# Reshaping a minibinder for a Streptomyces methyltransferase

The surface we will be looking at belongs to a methyltransferase domain-containing protein from Streptomyces. It is mostly loops, with a short stretch of helix, and it mixes charged side chains with leucines, prolines and tyrosines. Our 69-residue binder, three helices and a short tail, began with its second and third helices lying across it.

Target sequence: MNTETHTVETWNIYGAHQLARKLQLPELDRWDWGIPDTGPGIEALGDVKGLRVLDVGSGLGRHAAHLAALGAEVTAVDASPAQHQRALARYPDTPGLHLVCADAVAHLRDADPYDLIYSIGSMPYLNPDRLLPALANGLKPGGRLVFTALHTNSHGTGPSAEVTRRPEILRLPGTTEDHPVDMWVLTPQLWEGLLLQHGLTMDSVTAIDSPKPDNHLSYRLYAGRRPQHVPSGPRISAPPPPNTALGST

Starting binder: NIDEIFEFLMSIDDREEALDYVEDMLETAQEELEDAEDNGDDDDEIDEIKFMIKELFDLEEFFIFYVNH

Predicted complex (target, then binder):
């Protein structure tokens, strides 16, 4: 079952609403990972100058535009036509920024591999059984995957006990209807297992907690990679390089 | 101040009502910005309004995407 279709429809409704409002949002001043002005900054990506970079679930594109200004060659992919139109309206002629309206898995199948793939909060809305093989194949050997994902919502509801689709409801501005999304809200251990299952390693996990009083919202920032020495066949049961195992997360 | 706005919005049981409040605040801030720019107000005043728009937008997205559970 394609659980992402109604999620994309919900994001498209959100995008259409935002496009009609024409808000004058400032450019991204400080890099964040989904909780504004909180957590690690751009140092989590390292030096991006000259890299081929993919933003998965890019929305309006402010993060991707920020990296393009630092000299990266950034492709920003979003499956929502309305989100794509928002981004085109905001960034019609931005050097180093390439806006794509596509399913991320389909895009990765056809794209040359990337040095870096990142995602700000969007990974929980994508089926990891579809997405992670595409990400692994879409990274160059030694390429990095850095993403944030919801761990605990503002009410203190934590992750699912296993890798499973969690149906959720969004209430969108300008409507009185509930809008469905599917989420994968997973522990770091479950994300690590999924990455390892698809030939990726997890280098670190960092908690990013809301600074607001009495608020339980918490993200996890995952830094992983495709090993530099990627197995090409049966002979590649050679031992991994030193320190390819995850740190003590 | 934005922390007081956040606490007020979190006290509202009806998520639709909380979203309506933040949308109204955002529309008001956008209108204030347009007026300030049209009147040629100084940069400090314009920057304060832009900051409030950013803070209110971030609050709206917070209520849409992270409070719905």
């Amino acid at each position: 079952m394609n659980t992402e279709t109604h999620t994309v429809e919900t994001w498209n409704i959100y995008g259409a609403h935002q496009l009609a409002r024409k808000l004058q949002l400032p450019e991204l001043d400080r890099w964040d990972w989904g909780i504004p002005d909180t957590g690690p900054g751009i140092e989590a990506l390292g030096d991006v100058k000259g890299l081929r970079v993919l933003d998965v679930g890019s929305g309006l594109g402010r993060h991707a535009a920020h990296l393009a200004a630092l000299g990266a060659e950034v492709t920003a992919v979003d499956a929502s036509p309305a989100q794509h139109q928002r981004a085109l309206a905001r960034y019609p002629d931005t050097p180093g920024l390439h806006l794509v309206c596509a399913d991320a898995v389909a895009h990765l199948r056809d794209a040359d591999p990337y040095d870096l793939i990142y995602s700000i909060g969007s990974m929980p809305y994508l089926n990891p059984d579809r997405l992670l093989p595409a990400l692994a194949n879409g990274l160059k050997p030694g390429g990095r995957l850095v993403f944030t994902a919801l761990h605990t919502n503002s009410h203190g509801t934590g992750p699912s006990a296993e890798v499973t689709r969690r149906p959720e409801i969004l209430r969108l501005p300008g409507t009185t209807e509930d809008h469905p999304v599917d989420m994968w809200v997973l522990t770091p251990q479950l994300w690590e297992g999924l990455l390892l299952q698809h030939g990726l390693t997890m280098d670190s996990v960092t908690a990013i907690d809301s600074p607001k009083p009495d608020n339980h919202l918490s993200y996890r920032l995952y830094a992983g990679r495709r090993p530099q020495h990627v197995p090409s066949g049966p002979r590649i049961s050679a031992p991994p390089p030193p320190n390819t195992a995850l740190g003590s997360t | 101040n934005i922390d007081e706005i956040f606490e007020f919005l979190m006290s509202i049981d009806d998520r639709e009502e909380a979203l309506d409040y933040v949308e109204d605040m955002l529309e008001t801030a956008q209108e204030e910005l347009e007026d300030a720019e049209d009147n040629g107000d100084d940069d400090d005043e314009i920057d304060e309004i832009k900051f409030m728009i950013k803070e209110l937008f971030d609050l709206e997205e917070f209520f849409i995407f992270y409070v719905n559970h």

Every structure and binding effect here was predicted by computer, and none was measured. A script chose the mutations, and each variant was compared with its parent, the best design up to that point.

## Glutamate 7 to phenylalanine, glutamate 37 to tyrosine, tyrosine 66 to valine, histidine 69 to serine

Predicted binding was reduced. In the binder's tail, Tyr66 had rested on target Leu217 and Tyr219, hydrogen bonding to the latter. Valine reached neither, and Ser69 gave up histidine's bond to target Glu168 for one to Asn153. These losses probably outweighed the new packing of Phe7 on target Lys212.

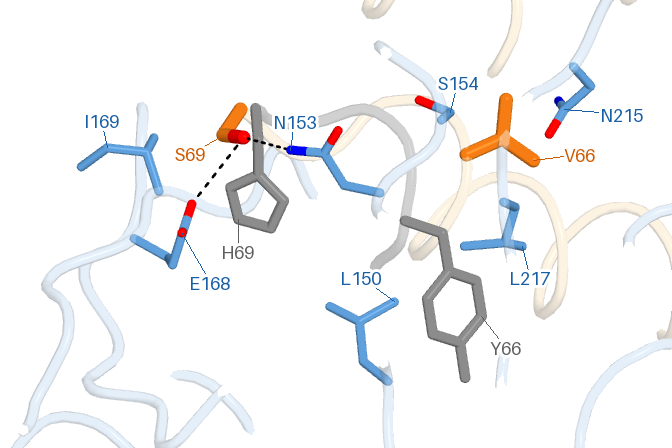
Tyrosine 66 to valine and histidine 69 to serine near target Asn153, Ser154, Glu168 and Leu217, with old side chains gray, new ones orange and target residues blue. Throughout, dashed lines are the polar contacts of just the one model drawn; some don't hold up in repeat predictions, and the text doesn't count them.

## Phenylalanine 6 to tyrosine, glutamate 16 to glutamine, leucine 33 to valine, lysine 50 to leucine

This variant was more likely to bind, by the model, and became the parent. On the second helix, Gln16 traded a salt bridge with target Arg171 for hydrogen bonds to the backbone of Leu172 and Thr175. Glutamine's amide can donate such bonds, which a charged glutamate cannot. Tyr6 added a bond to the backbone of target Pro213, and Leu50 settled against target Gln24 as Val33 withdrew. Any of these could have contributed.

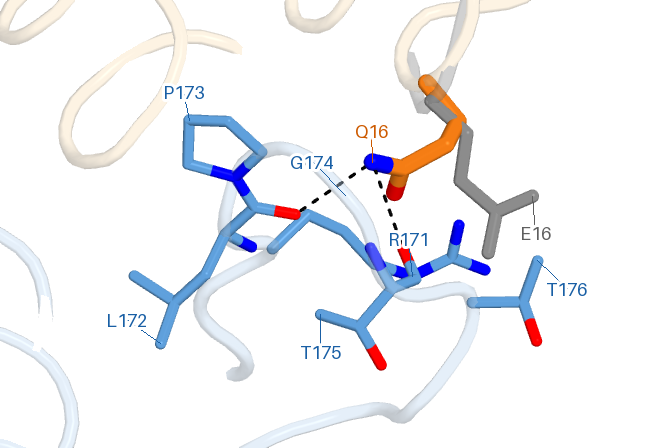
Glutamate 16 to glutamine beside the target loop from Arg171 to Thr176.

## Isoleucine 64 to valine, asparagine 68 to serine

Here predicted binding fell. Ile64, late in the third helix, had spanned target Tyr14 and Pro173, but the shorter valine kept only the proline. Its neighbor Phe65 also came away from target Tyr14 and Leu170, and Ser68 lost a backbone hydrogen bond to target His155. A loosened hydrophobic patch was one plausible cause.

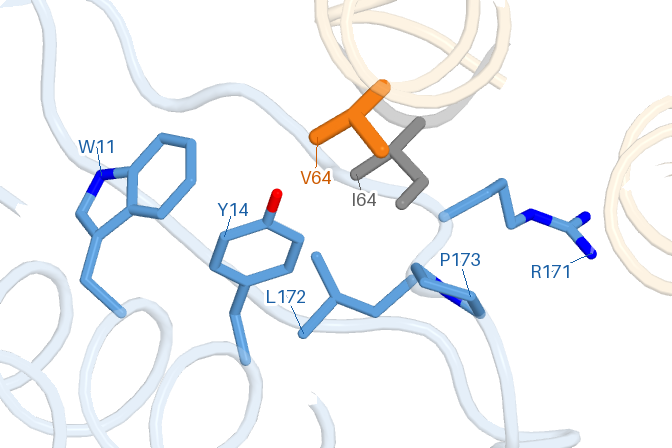
Isoleucine 64 to valine near target Trp11, Tyr14 and Pro173.

## Arginine 15 to histidine, leucine 19 to isoleucine, glutamine 30 to phenylalanine, glutamate 34 to histidine

Predicted binding was greatly reduced. Gln30, on the second helix, had hydrogen bonded to the side chain and backbone of target Gln24. Phenylalanine had no polar group to offer and lay against target Lys22 and Leu23, while the binder's Glu37 and Leu50 lost Gln24 too. His15 and Ile19 stayed on target Arg171, so suspicion fell mainly on position 30.

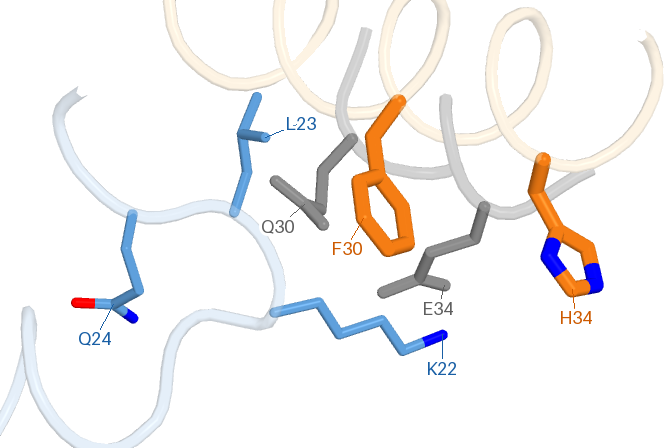
Glutamine 30 to phenylalanine and glutamate 34 to histidine beside target Lys22, Leu23 and Gln24.

## Glutamate 23 to lysine, leucine 26 to isoleucine

The model made this pair far less likely to bind. Lys23 lost glutamate's hydrogen bond to target His17 and put a positive charge near target Arg21, presumably a poor match. One turn along the helix, Ile26 only grazed target Leu23, where leucine had packed.

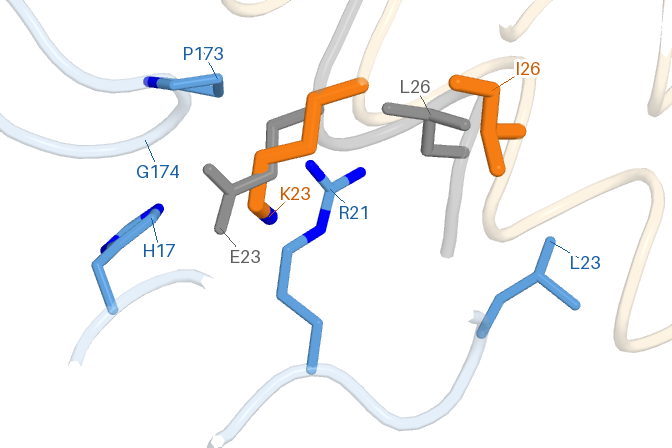
Glutamate 23 to lysine and leucine 26 to isoleucine near target His17, Arg21, Leu23 and Pro173.

## Methionine 10 to leucine, leucine 19 to isoleucine, glutamine 30 to tyrosine, asparagine 68 to glutamine

Predicted binding dropped steeply. Despite its hydroxyl, Tyr30 behaved like phenylalanine, lying on target Lys22 and Leu23 and abandoning Gln24. Gln68 kept the bond to target His155. A ring seemed ill suited to position 30, but notice that both aromatic variants also carried Ile19, so we could not separate their effects.

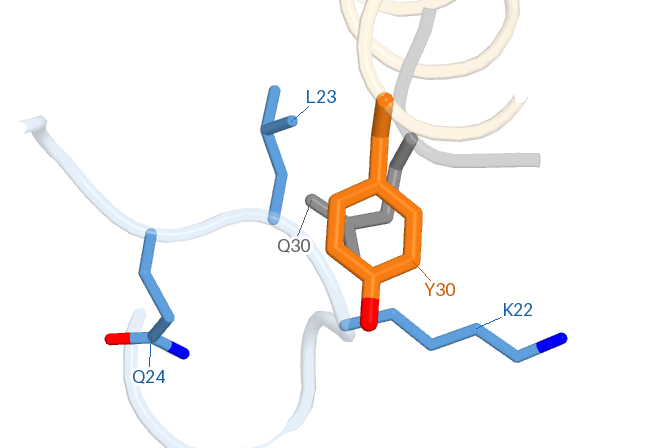
Glutamine 30 to tyrosine beside target Lys22, Leu23 and Gln24.

## Glutamate 7 to isoleucine, arginine 15 to tryptophan, glutamate 61 to tyrosine, tyrosine 66 to methionine

Predicted binding was sharply reduced, and the model could not place this binder reliably. In the parent, Glu61 had hydrogen bonded to target Tyr14, and Tyr66 to target Tyr219. Disturbing both may have been costly, but we had no trustworthy new contacts to inspect.

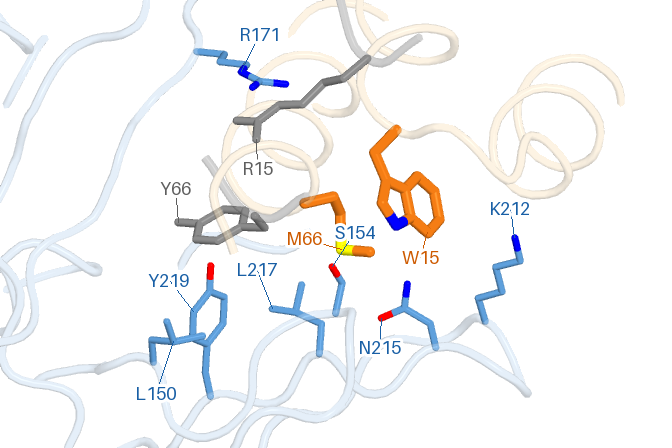
Tyrosine 66 to methionine and arginine 15 to tryptophan, with target Arg171, Leu217 and Tyr219.

## Glutamate 37 to glutamine, valine 67 to threonine

Predicted binding improved, and both mutations were carried forward. Gln37 preserved the hydrogen bond to target Gln24 without the charge. In the tail, valine's packing on target His155 gave way to a backbone hydrogen bond from Thr67, and neighboring Asn68 gained one to target Asn153. A polar residue of valine's shape may have suited this polar loop better.

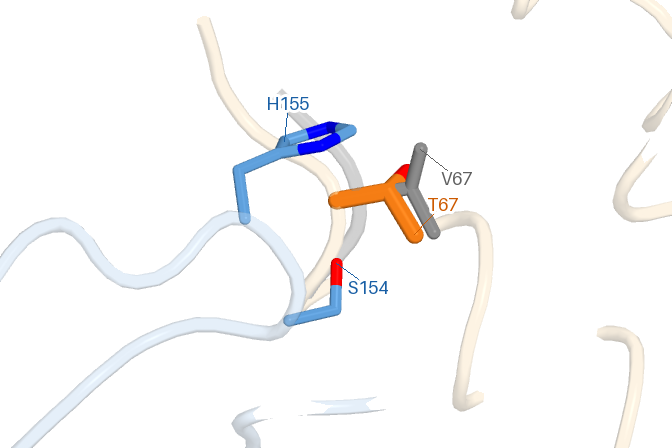
Valine 67 to threonine beside target Ser154 and His155.

## Valine 33 to leucine, isoleucine 64 to valine

By the model, this variant was less likely to bind. Leu33 restored packing on target Gln24, yet Val64 again fell short of target Tyr14. Seeing the same loss with a different companion mutation strengthened the case for isoleucine's extra carbon.

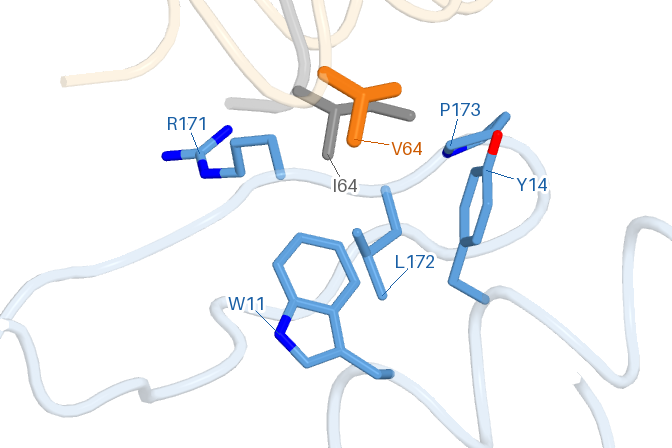
Isoleucine 64 to valine, with target Tyr14, Leu172 and Pro173.

## Methionine 10 to arginine, glutamine 37 to leucine

The result was a large reduction in predicted binding. Arg10, on the first helix, formed a salt bridge with target Asp214. But Leu37 could not hydrogen bond to target Gln24, and the binder's Gln30 and Leu50 also let go of that residue. The new charge pair apparently did not compensate.

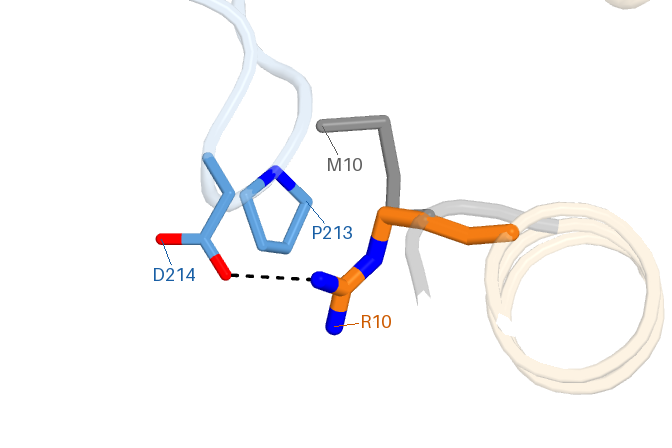
Methionine 10 to arginine near target Pro213 and Asp214.

## Alanine 18 to valine, tyrosine 66 to histidine

The model gave improved binding, making this the new parent. His66 lost contact with target Leu150 but kept tyrosine's backbone bonds to Ser154, its packing on Leu217 and its hydrogen bond to Tyr219. A smaller polar ring could evidently do that job. Val18 made no lasting target contact, and Gln37 lost its bond to target Gln24, so the contacts did not clearly explain the gain.

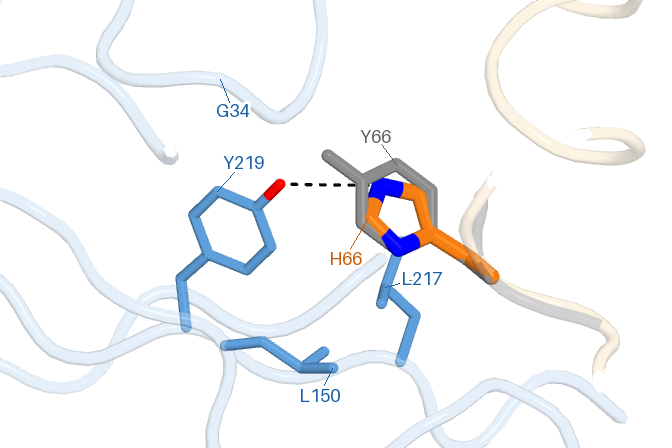
Tyrosine 66 to histidine among target Leu150, Leu217 and Tyr219.

## Tyrosine 6 to threonine, leucine 19 to phenylalanine, glutamate 60 to tyrosine, isoleucine 64 to aspartate

Predicted binding was much reduced, and the binder shifted on the target. Thr6 lost target Lys212 and Asn215, Phe19 lost target Arg171, and Tyr60 gave up a salt bridge with target Arg21. Asp64 did hydrogen bond to target Tyr14, but placing a charge in that hydrophobic patch was probably expensive.

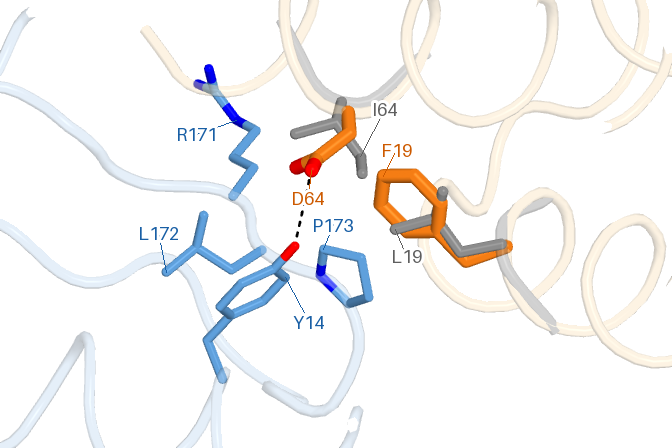
Isoleucine 64 to aspartate and leucine 19 to phenylalanine near target Tyr14, Arg171 and Pro173, with the old binder laid onto the new pose.

## Aspartate 3 to lysine, glutamate 23 to tyrosine, phenylalanine 62 to alanine, histidine 66 to methionine

This set was far less likely to bind, by the model, and it too moved the binder. Ala62 removed a ring that had covered target Ser154, Asn215 and Leu217. Met66 lost the hydrogen bond to target Tyr219, and bulky Tyr23 replaced polar bonds to target His17 and Arg21 with packing. The damage may well have been shared.

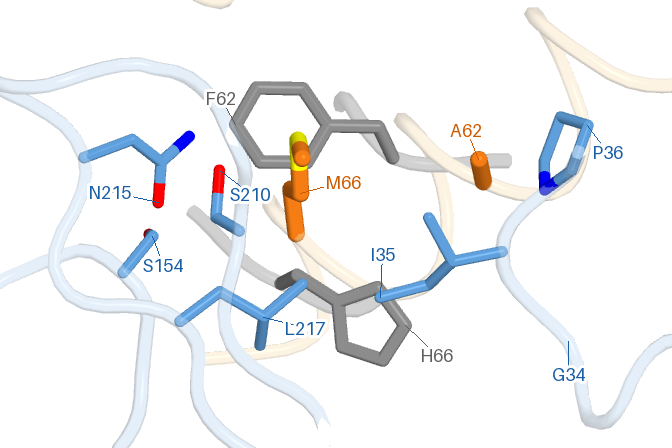
Histidine 66 to methionine and phenylalanine 62 to alanine near target Pro36, Ser154, Asn215 and Leu217.

## Valine 22 to leucine, aspartate 44 to glutamate

Predicted binding was essentially unchanged, so the parent stayed. Both were conservative mutations at helical positions with no persistent target contact before or after.

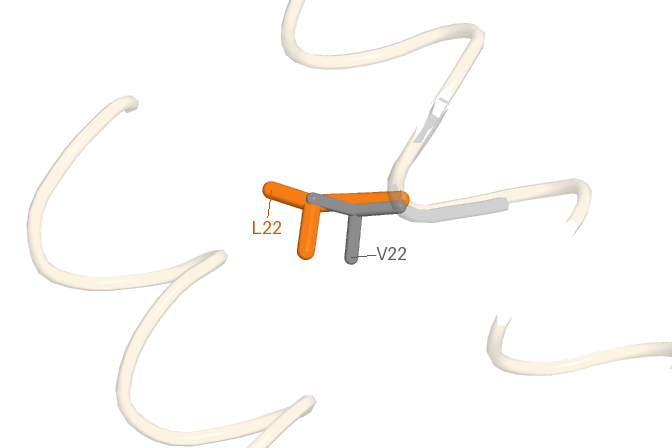
Valine 22 to leucine, with no target residue close enough to be drawn.

## Glutamate 23 to aspartate, asparagine 39 to aspartate

The model saw little difference in binding, and neither mutation was kept. Though shorter, Asp23 retained the hydrogen bond to target His17 and the salt bridge with Arg21. Position 39 remained clear of the target.

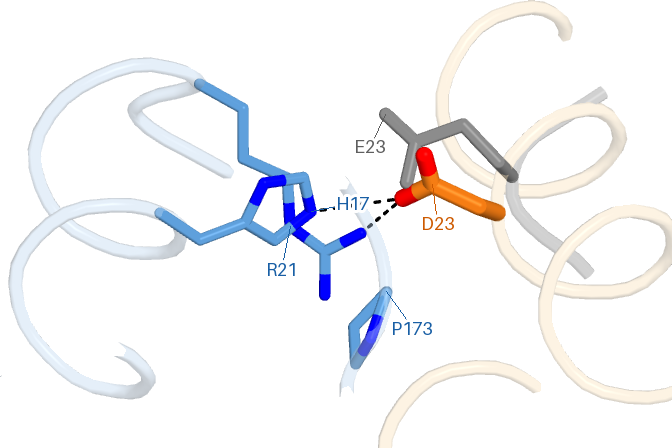
Glutamate 23 to aspartate beside target His17, Arg21 and Pro173.

## Glutamate 23 to serine, glutamate 55 to aspartate

Predicted binding stayed about level, leaving the parent in place. Ser23 lost the bonds to target His17 and Arg21 and simply rested on Pro173. So the salt bridge looked dispensable, although Asp55 may have offset its loss by no longer crowding the like charge of target Asp37.

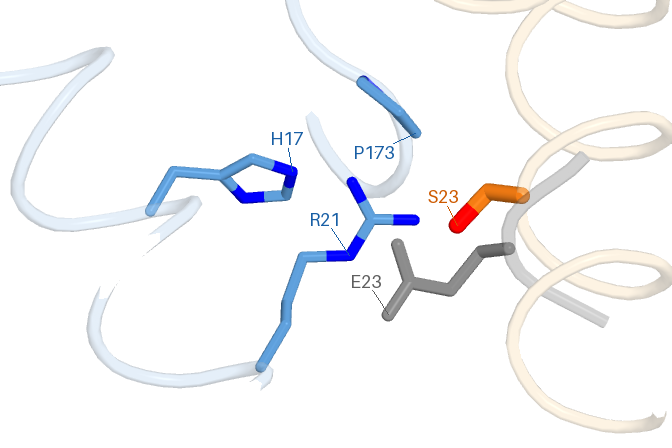
Glutamate 23 to serine beside target His17, Arg21 and Pro173.

## What this target wants from a binder

The best design carried Tyr6, Gln16, Val18, Val33, Gln37, Leu50, His66 and Thr67. Its predicted binding was greatly improved over the start, with a confidently modelled interface.

Final binder: NIDEIYEFLMSIDDRQEVLDYVEDMLETAQEEVEDAQDNGDDDDEIDEILFMIKELFDLEEFFIFHTNH

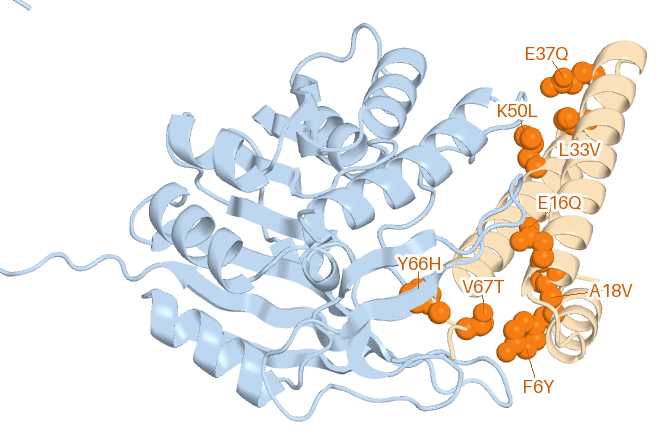
The final complex, with the target pale blue, the binder pale orange and side chains that differ from the start as orange spheres.

What should we take away? Mutations always came in groups, so these lessons are inferences. The predictions favored a hydrophobic center, with the binder's Ile64 and Phe65 on target Tyr14, Phe62 on target Leu217, Leu19 on target Arg171 to Pro173, and Phe57 on target Arg21 to Leu25. In the tail they favored a hydrogen-bonding ring at 66, facing target Tyr219, and threonine at 67.

Around that center, they favored tyrosine at binder position 6, glutamine at 16 to bond with the target's backbone, and glutamines at 30 and 37 near target Gln24. Glu60 and Glu61 supplied polar contacts to target Arg21 and Tyr14, while position 23 accepted either acid or serine.

Finally, the predictions went against variants with a shorter or charged residue at 64, valine or methionine at 66, a ring at 30, leucine or tyrosine at 37, and lysine or tyrosine at 23.